An arginine on a helix near the N-terminus stands out in this binding site, where it meets loops from both the heavy and light chains of an antibody Fv. It belongs to the target, a bacterial GntR-family transcriptional regulator encoded in a cluster with a beta-lactamase.

Target sequence: MRPAYMRIRDQIKNEIDQEIWKIGERLPSERDLSETFQVSRMTLRQAISLLVEDGVLERRVGSGTFVASTRVQEK

Starting design: VH: QVQLVQSGAEVKKPGASVKVSCKASGYTFTSSFMNWVRQAPGQGLEWMGEINPYTGATYYDEKFQGRVTMTRDTSISTAYMELSRLRSDDTAVYYCARLGPRISITLGYWGQGTTVTVSS VL: DIQMTQSPSFLSASVGDRVTITCRASQSILSMLAWYQQKPEKAPKRLIYKADRLASGVPSRFSGSGSGTEFTLTISSLQPEDFATYYCQQYLYLPLTFGQGTKLEIK

Predicted structure:
């Protein structure tokens, strides 16, 4: 079995790669995102954490989660 | 307005293949996973698999692994499901379904269904 | 794979009745459960997500509850248009799995 939150991660990444979310843009809170997109807060948090780990998003302590401004261009 | 329009009904013989299309409109096609679900006559819903329309990456239910191929053509916002080596128990209505709303993981938008009949 | 078992498989009821359909998961799915309504020769329509959240445009007579392994769909006052087949579906893990369905018929 594969956790379904991988699909949330991939969908967010699709939108970032298509510049629907701009570099440096602040994401809504995890609470707001989970409510807006109809997923559990835990599921969304897991997807966001994978994107942070991969350098697609970055957490800024006390400020929130942002589209990474230092992200390497796709080769 | 999100809309998923599928290709028409098909009649096939055992051993053949079928390819069903699903044309999407009303949203950014490459943002949301496309899923395929089938329903045999008088039976329940059965998830077959999904495709990431941006990357083309797929994940299939083990039951269909080796017989199903899901693809897409981003230039015409169309997803495809091909099922090979058809058997009579593959007779079903085949649905495409988009995850919705945006970036969710429930099946919020469904095509009208494509009836595939497999008989000798 | 996570098995989803609905009960009852068939339900006969009258307009105005309160009906309850139960769904059980073979292991915890937290609250990651959806309910779908399907009328003959139509695609399913999502009613409930996250176990208890109403999808947009769904009448308030529909409600959901439960978490973990036990879930219910309730229709508080059955209307003529509610005679359909209802499916629960877990979406915590792939493959996505549906219950076998509950056919709700007019008495």

All structures here are predicted, and every outcome is computed from their interfaces rather than measured. Numbering is sequential along each chain, not by an antibody scheme. Binder residues are marked heavy or light, and all others are the target's.

At the start, this arginine, Arg7, forms a salt bridge with heavy Glu50. The heavy loops follow its helix through Gln11, Asn14 and Glu15, while the light chain meets the N-terminus and the region around Val39.

The first round changes heavy threonine 30 to asparagine, heavy isoleucine 105 to leucine and light methionine 32 to glutamate, and the modelled interface improves. In CDR-L1, light Met32 only rests against Thr43, whereas the glutamate hydrogen bonds to Ser40 and Thr43, plausibly because a carboxylate suits their hydroxyl and backbone donors. In CDR-H3, heavy Leu105 gives up a backbone bond to Arg7 but extends its packing to Ala4. Heavy Asn30 in CDR-H1 loses the threonine's bonds to Asn14 and Gln18. No replacement can be credited alone, and all three enter the baseline, the best design so far.

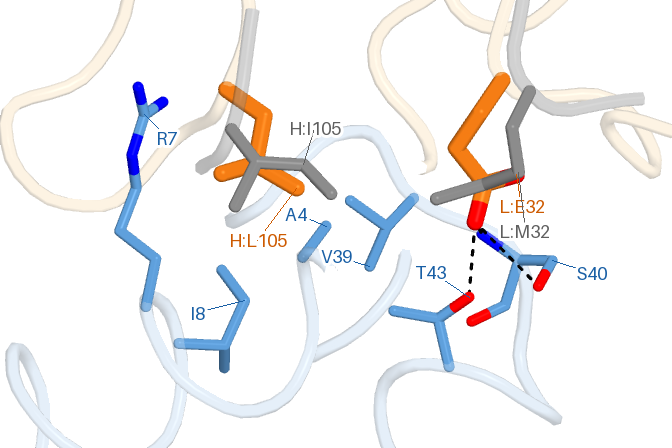
Heavy isoleucine 105 to leucine and light methionine 32 to glutamate near Ala4, Arg7, Ser40 and Thr43, with old side chains gray, new ones orange and target residues blue. In every panel, a dashed line is a polar contact in that particular model; the description keeps to bonds found in a majority of the models.

Changing heavy phenylalanine 33 to tyrosine, heavy isoleucine 103 to glutamine and light proline 95 to methionine gives a predicted loss. Heavy Tyr33 keeps Arg7 but no longer lies against Gln11. Heavy Gln103 hydrogen bonds to Glu15 while heavy Arg102 loses its salt bridge there, perhaps a poor exchange. Light residue 95 has no lasting contact in either form.

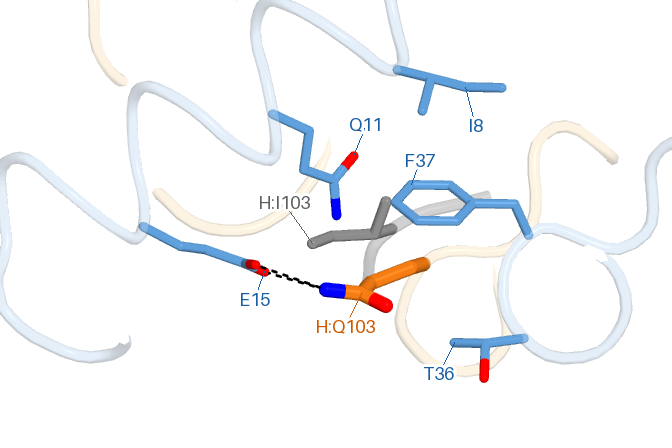
Heavy isoleucine 103 to glutamine, with Gln11, Glu15 and Phe37.

With heavy serine 104 to leucine, predicted affinity decreases sharply. The serine's backbone bonds to Gln11 from within CDR-H3, and the variant cannot be placed reliably on the target. There may be too little room for a larger side chain.

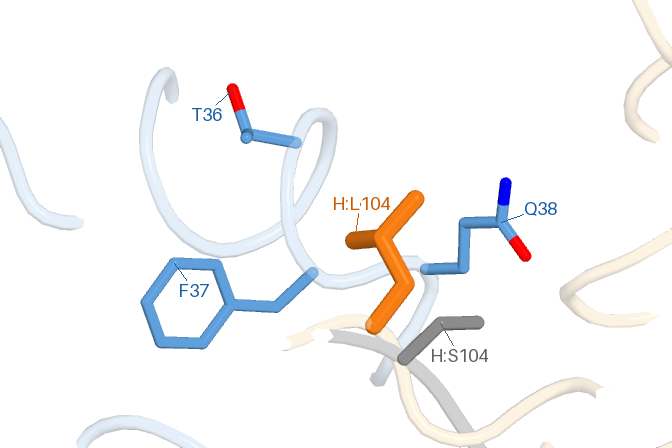
Heavy serine 104 to leucine, with Thr36, Phe37 and Gln38.

Heavy leucine 99 to threonine, at the base of CDR-H3, ranks higher and is carried forward. Both side chains only graze Arg7 and Gln11, but new backbone hydrogen bonds join heavy Arg102 to Gln11 and heavy Ser104 to Arg7. The smaller residue may let the loop settle against the helix.

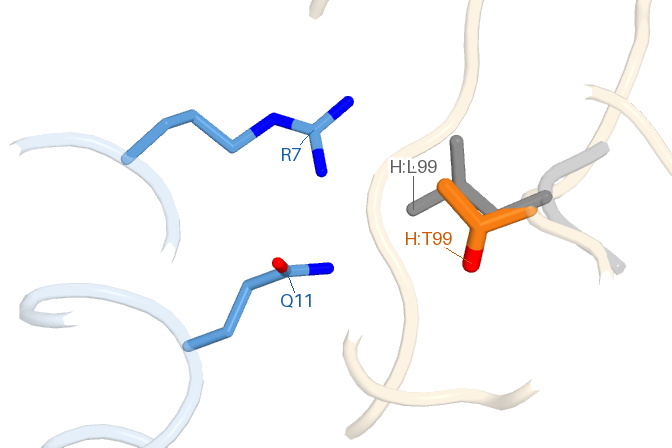
Heavy leucine 99 to threonine, with Arg7 and Gln11.

The next round takes heavy threonine 99 to tyrosine, heavy proline 101 to histidine and light leucine 92 to glutamate, and the modelled interface deteriorates. Heavy Tyr99 reaches Arg7, and light Glu92 adds a hydrogen bond to Thr43. However, heavy His101 trades Gln38 for Thr36, and heavy Ser104 exchanges its bonds to Arg7 and Phe37 for Gln38. The added contacts apparently do not repay this rearrangement of CDR-H3.

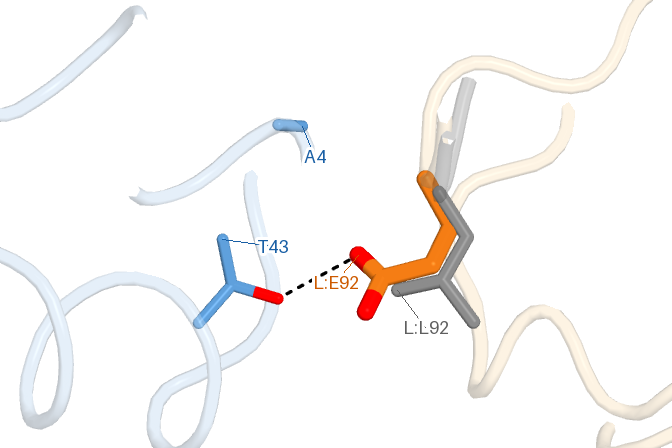
Light leucine 92 to glutamate, with Ala4 and Thr43.

Heavy phenylalanine 33 to alanine, heavy tyrosine 59 to aspartate and light tyrosine 49 to proline together bring a large predicted loss. Heavy Asp59 in CDR-H2 gains a salt bridge to Arg2, and light Pro49 in the framework still meets Gln38. Heavy Ala33, however, lacks the ring that covered Arg7 and Gln11, and heavy Pro101 leaves Phe37 and Gln38. The lost packing probably outweighs the new charge pair.

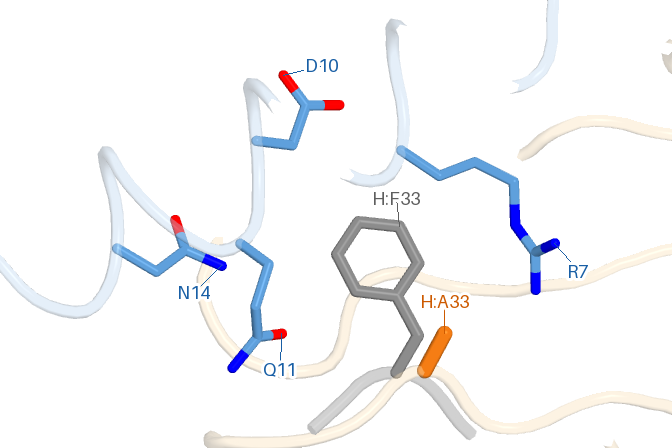
Heavy phenylalanine 33 to alanine, with Arg7, Asp10 and Gln11.

A variant with heavy phenylalanine 33 to arginine, heavy tyrosine 54 to glutamate and light tyrosine 91 to histidine ranks far lower. In the baseline, the two heavy-chain rings lie along the helix and light Tyr91 bonds to the Gln38 backbone. The variant has no dependable binding geometry, so repulsion between heavy Arg33 and Arg7 is only a conjecture.

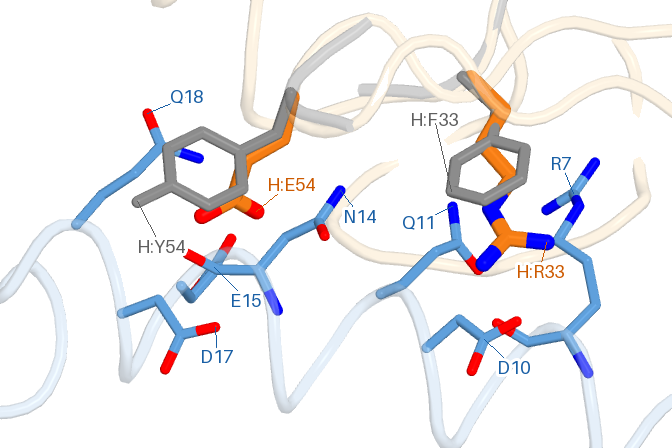
Heavy phenylalanine 33 to arginine and heavy tyrosine 54 to glutamate, laid onto the earlier design's pose beside Arg7, Gln11, Asn14 and Asp17.

When the replacements are heavy tyrosine 54 to aspartate and light serine 31 to aspartate, predicted affinity increases, and both join the baseline. In CDR-H2, the ring that spanned Asn14, Asp17 and Gln18 gives way to a short carboxylate that stays against Asn14 and hydrogen bonds to Gln18. Nearby, heavy Thr28 gains Gln18 and Ile20, and the heavy Asn30 backbone bonds to Asn14. This closer fit may offset the like charge of Asp17 and the loss of some CDR-H3 hydrogen bonds. Light Asp31 makes no persistent contact, though an indirect contribution remains possible.

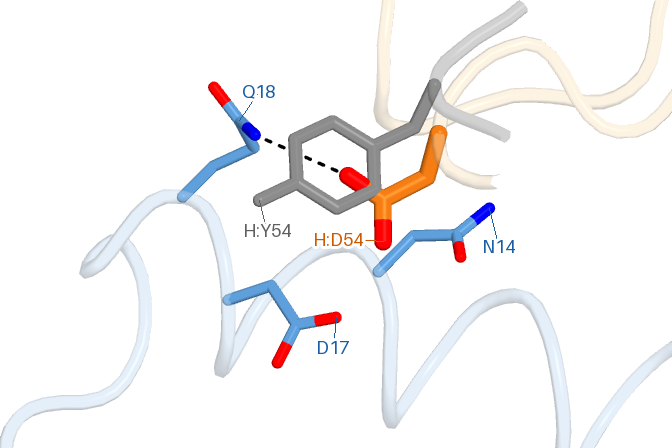
Heavy tyrosine 54 to aspartate, with Asn14, Asp17 and Gln18.

With heavy proline 101 to glutamine, light lysine 50 to histidine and light leucine 92 to serine, the modelled interface deteriorates markedly. Light His50 settles against Ser40, and light Ser92 keeps the backbone bond to Ala4. Heavy Gln101 abandons Phe37 and Gln38, while heavy Arg102 reaches toward Ile20 and Trp21, suggesting that the rigid proline helps hold CDR-H3 in shape.

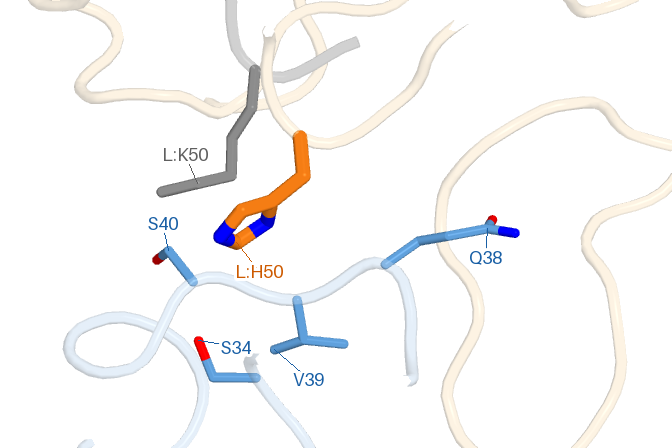
Light lysine 50 to histidine, with Gln38, Val39 and Ser40.

Light tyrosine 93 to proline, in CDR-L3, ranks lower. The tyrosine covers Met1 and Pro3, whereas proline meets only Met1, presumably for lack of reach.

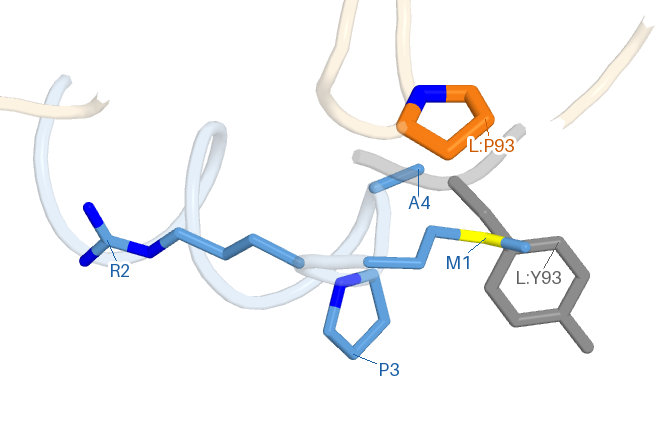
Light tyrosine 93 to proline, with Met1 and Pro3.

A round pairing heavy asparagine 52 to phenylalanine with heavy leucine 105 to valine produces a large predicted loss. Heavy Phe52 spreads over Asp10, Gln11 and Asn14 but cannot make the amide's hydrogen bond to Asn14. The shorter heavy Val105 keeps Ile8 and gains a backbone bond to Phe37, yet loses Ala4, Arg7 and Val39. Either replacement could be responsible.

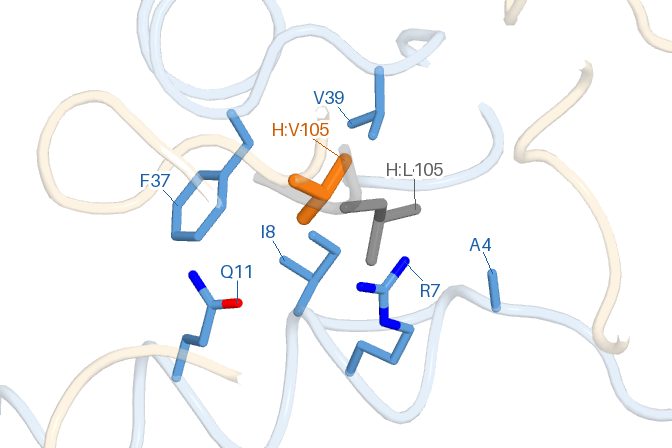
Heavy leucine 105 to valine, with Ala4, Arg7, Ile8 and Val39.

After heavy isoleucine 103 to glycine, light glutamate 32 to aspartate and light leucine 94 to aspartate, predicted affinity decreases steeply. Light Asp32 bonds to the Ser40 backbone, and light Asp94 forms salt bridges with Arg2 and Arg7. Glycine, however, vacates the surface that heavy Ile103 fills among Ile8, Gln11, Ile12, Glu15 and Phe37. The polar gains seem unable to replace this nonpolar burial.

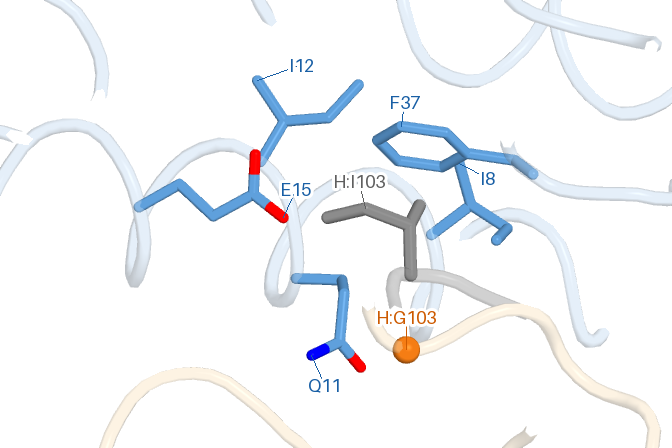
Heavy isoleucine 103 to glycine, with Ile8, Ile12 and Phe37.

The combination of heavy phenylalanine 33 to glutamine, heavy proline 101 to isoleucine and light glutamine 27 to isoleucine ranks far lower. Light Gln27 only brushes Met1, whereas heavy Phe33 covers Arg7, Asp10 and Gln11, and heavy Pro101 meets Phe37 and Gln38. The heavy replacements are thus likelier causes, but no trustworthy structure emerges to show it.

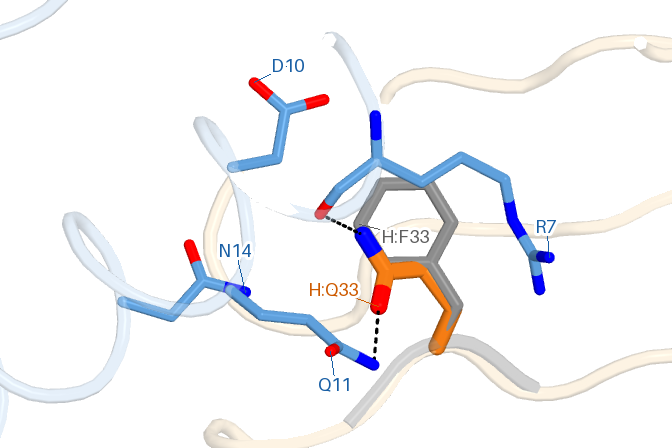
Heavy phenylalanine 33 to glutamine, with Arg7, Asp10 and Gln11.

Heavy arginine 102 to tryptophan causes a large predicted loss. The salt bridge to Glu15 disappears, the neutral ring lies against Thr36 instead, and heavy Ile103 loses Ile8. The charge pair may therefore also help position the loop.

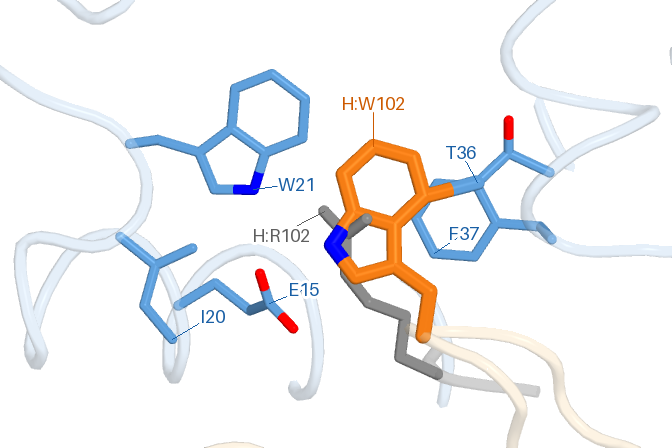
Heavy arginine 102 to tryptophan, with Glu15 and Thr36.

On changing light tyrosine 93 to lysine, the modelled interface deteriorates greatly. Like proline, lysine keeps Met1 and loses Pro3. Its charge may be unwelcome near Arg2, but the contacts do not explain the larger penalty.

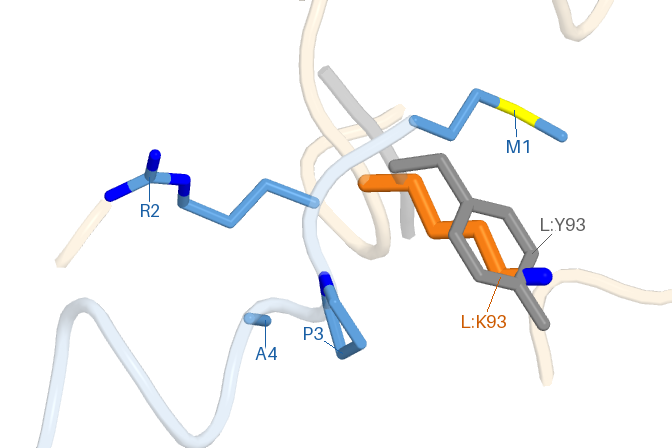
Light tyrosine 93 to lysine, with Met1, Arg2 and Pro3.

Another round takes heavy proline 53 to tyrosine and light lysine 50 to isoleucine, and predicted affinity decreases strongly. Light Ile50 in CDR-L2 gains packing against Gln38 and Val39. Heavy residue 53 has no stable contact before or after, yet heavy Thr28 loses Gln18 and Ile20, and heavy Asn30 loses its bond to Asn14. Removing the CDR-H2 proline may disturb the neighbouring loop.

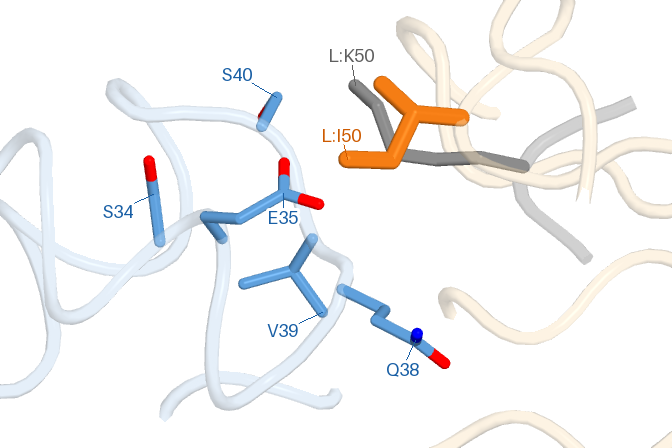
Light lysine 50 to isoleucine, with Gln38 and Val39.

Light leucine 96 to phenylalanine yields a predicted loss. The leucine only skims Arg7, whereas the ring presses against it, and heavy Leu105 loses its own contact there. The two side chains appear to compete for space.

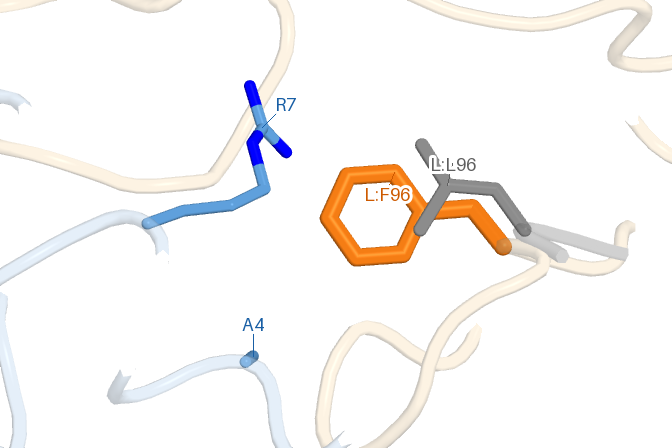
Light leucine 96 to phenylalanine, with Ala4 and Arg7.

With heavy aspartate 54 to histidine and heavy proline 101 to threonine, the design ranks far lower. Heavy His54 replaces the like-charge approach to Asp17 with a hydrogen bond but gives up Gln18, and heavy Thr28 loses Gln18 and Ile20. Heavy Thr101 loses Gln38 and scarcely reaches Phe37. Relieving the repulsion seems insufficient to cover these losses.

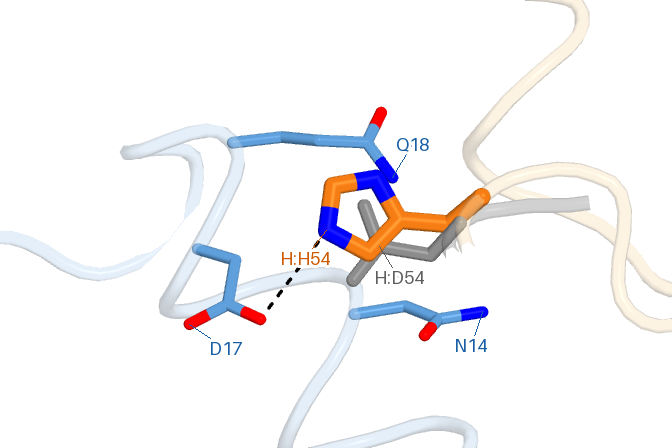
Heavy aspartate 54 to histidine, with Asn14, Asp17 and Gln18.

The best design is the baseline set in the eighth round, which ranks far higher than the start and has a confidently predicted interface. It carries heavy Asn30, heavy Asp54, heavy Thr99, heavy Leu105, light Asp31 and light Glu32. In this model heavy Thr99 hydrogen bonds to Gln11, while light Glu32 only grazes Ser40 and Thr43, so its earlier bonds are uncertain.

Final design: VH: QVQLVQSGAEVKKPGASVKVSCKASGYTFNSSFMNWVRQAPGQGLEWMGEINPDTGATYYDEKFQGRVTMTRDTSISTAYMELSRLRSDDTAVYYCARTGPRISLTLGYWGQGTTVTVSS VL: DIQMTQSPSFLSASVGDRVTITCRASQSILDELAWYQQKPEKAPKRLIYKADRLASGVPSRFSGSGSGTEFTLTISSLQPEDFATYYCQQYLYLPLTFGQGTKLEIK

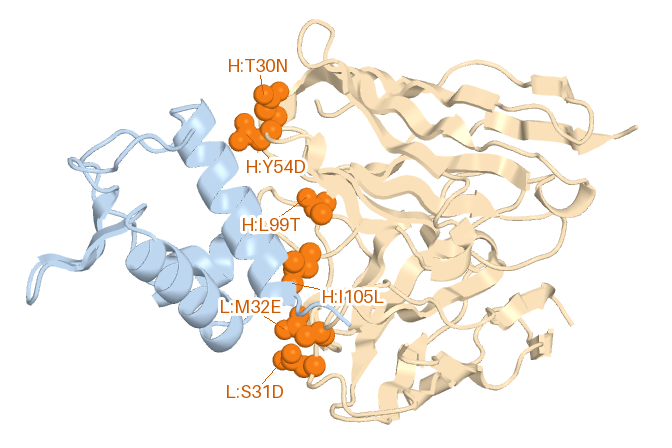
The whole final complex, with the target pale blue, the binder pale orange and side chains that differ from the start as orange spheres.

The predictions favor a binder that fits CDR-H3 between the Arg7 helix and the Phe37 region. Aliphatic side chains at heavy 103 and 105 cover the nonpolar surface around Ile8, arginine at heavy 102 pairs with Glu15, and small polar residues suit heavy 99 and 104. Along the helix, the preferred design places heavy Phe33 and heavy Glu50 against Arg7, with short hydrogen-bonding side chains at heavy 52 and 54 for Asn14 and Gln18. At the N-terminus, it uses backbone bonds from light 92 and 94 and an aromatic ring at light 93 over Met1 and Pro3.

Single replacements argue most directly against added bulk at heavy 104 or light 96, and against giving up heavy Arg102 or light Tyr93. Every variant lacking heavy Phe33 or heavy Pro101 also ranks lower, although each carries other changes. In these models, new salt bridges and hydrogen bonds are a poor trade when they come with the loss of central packing.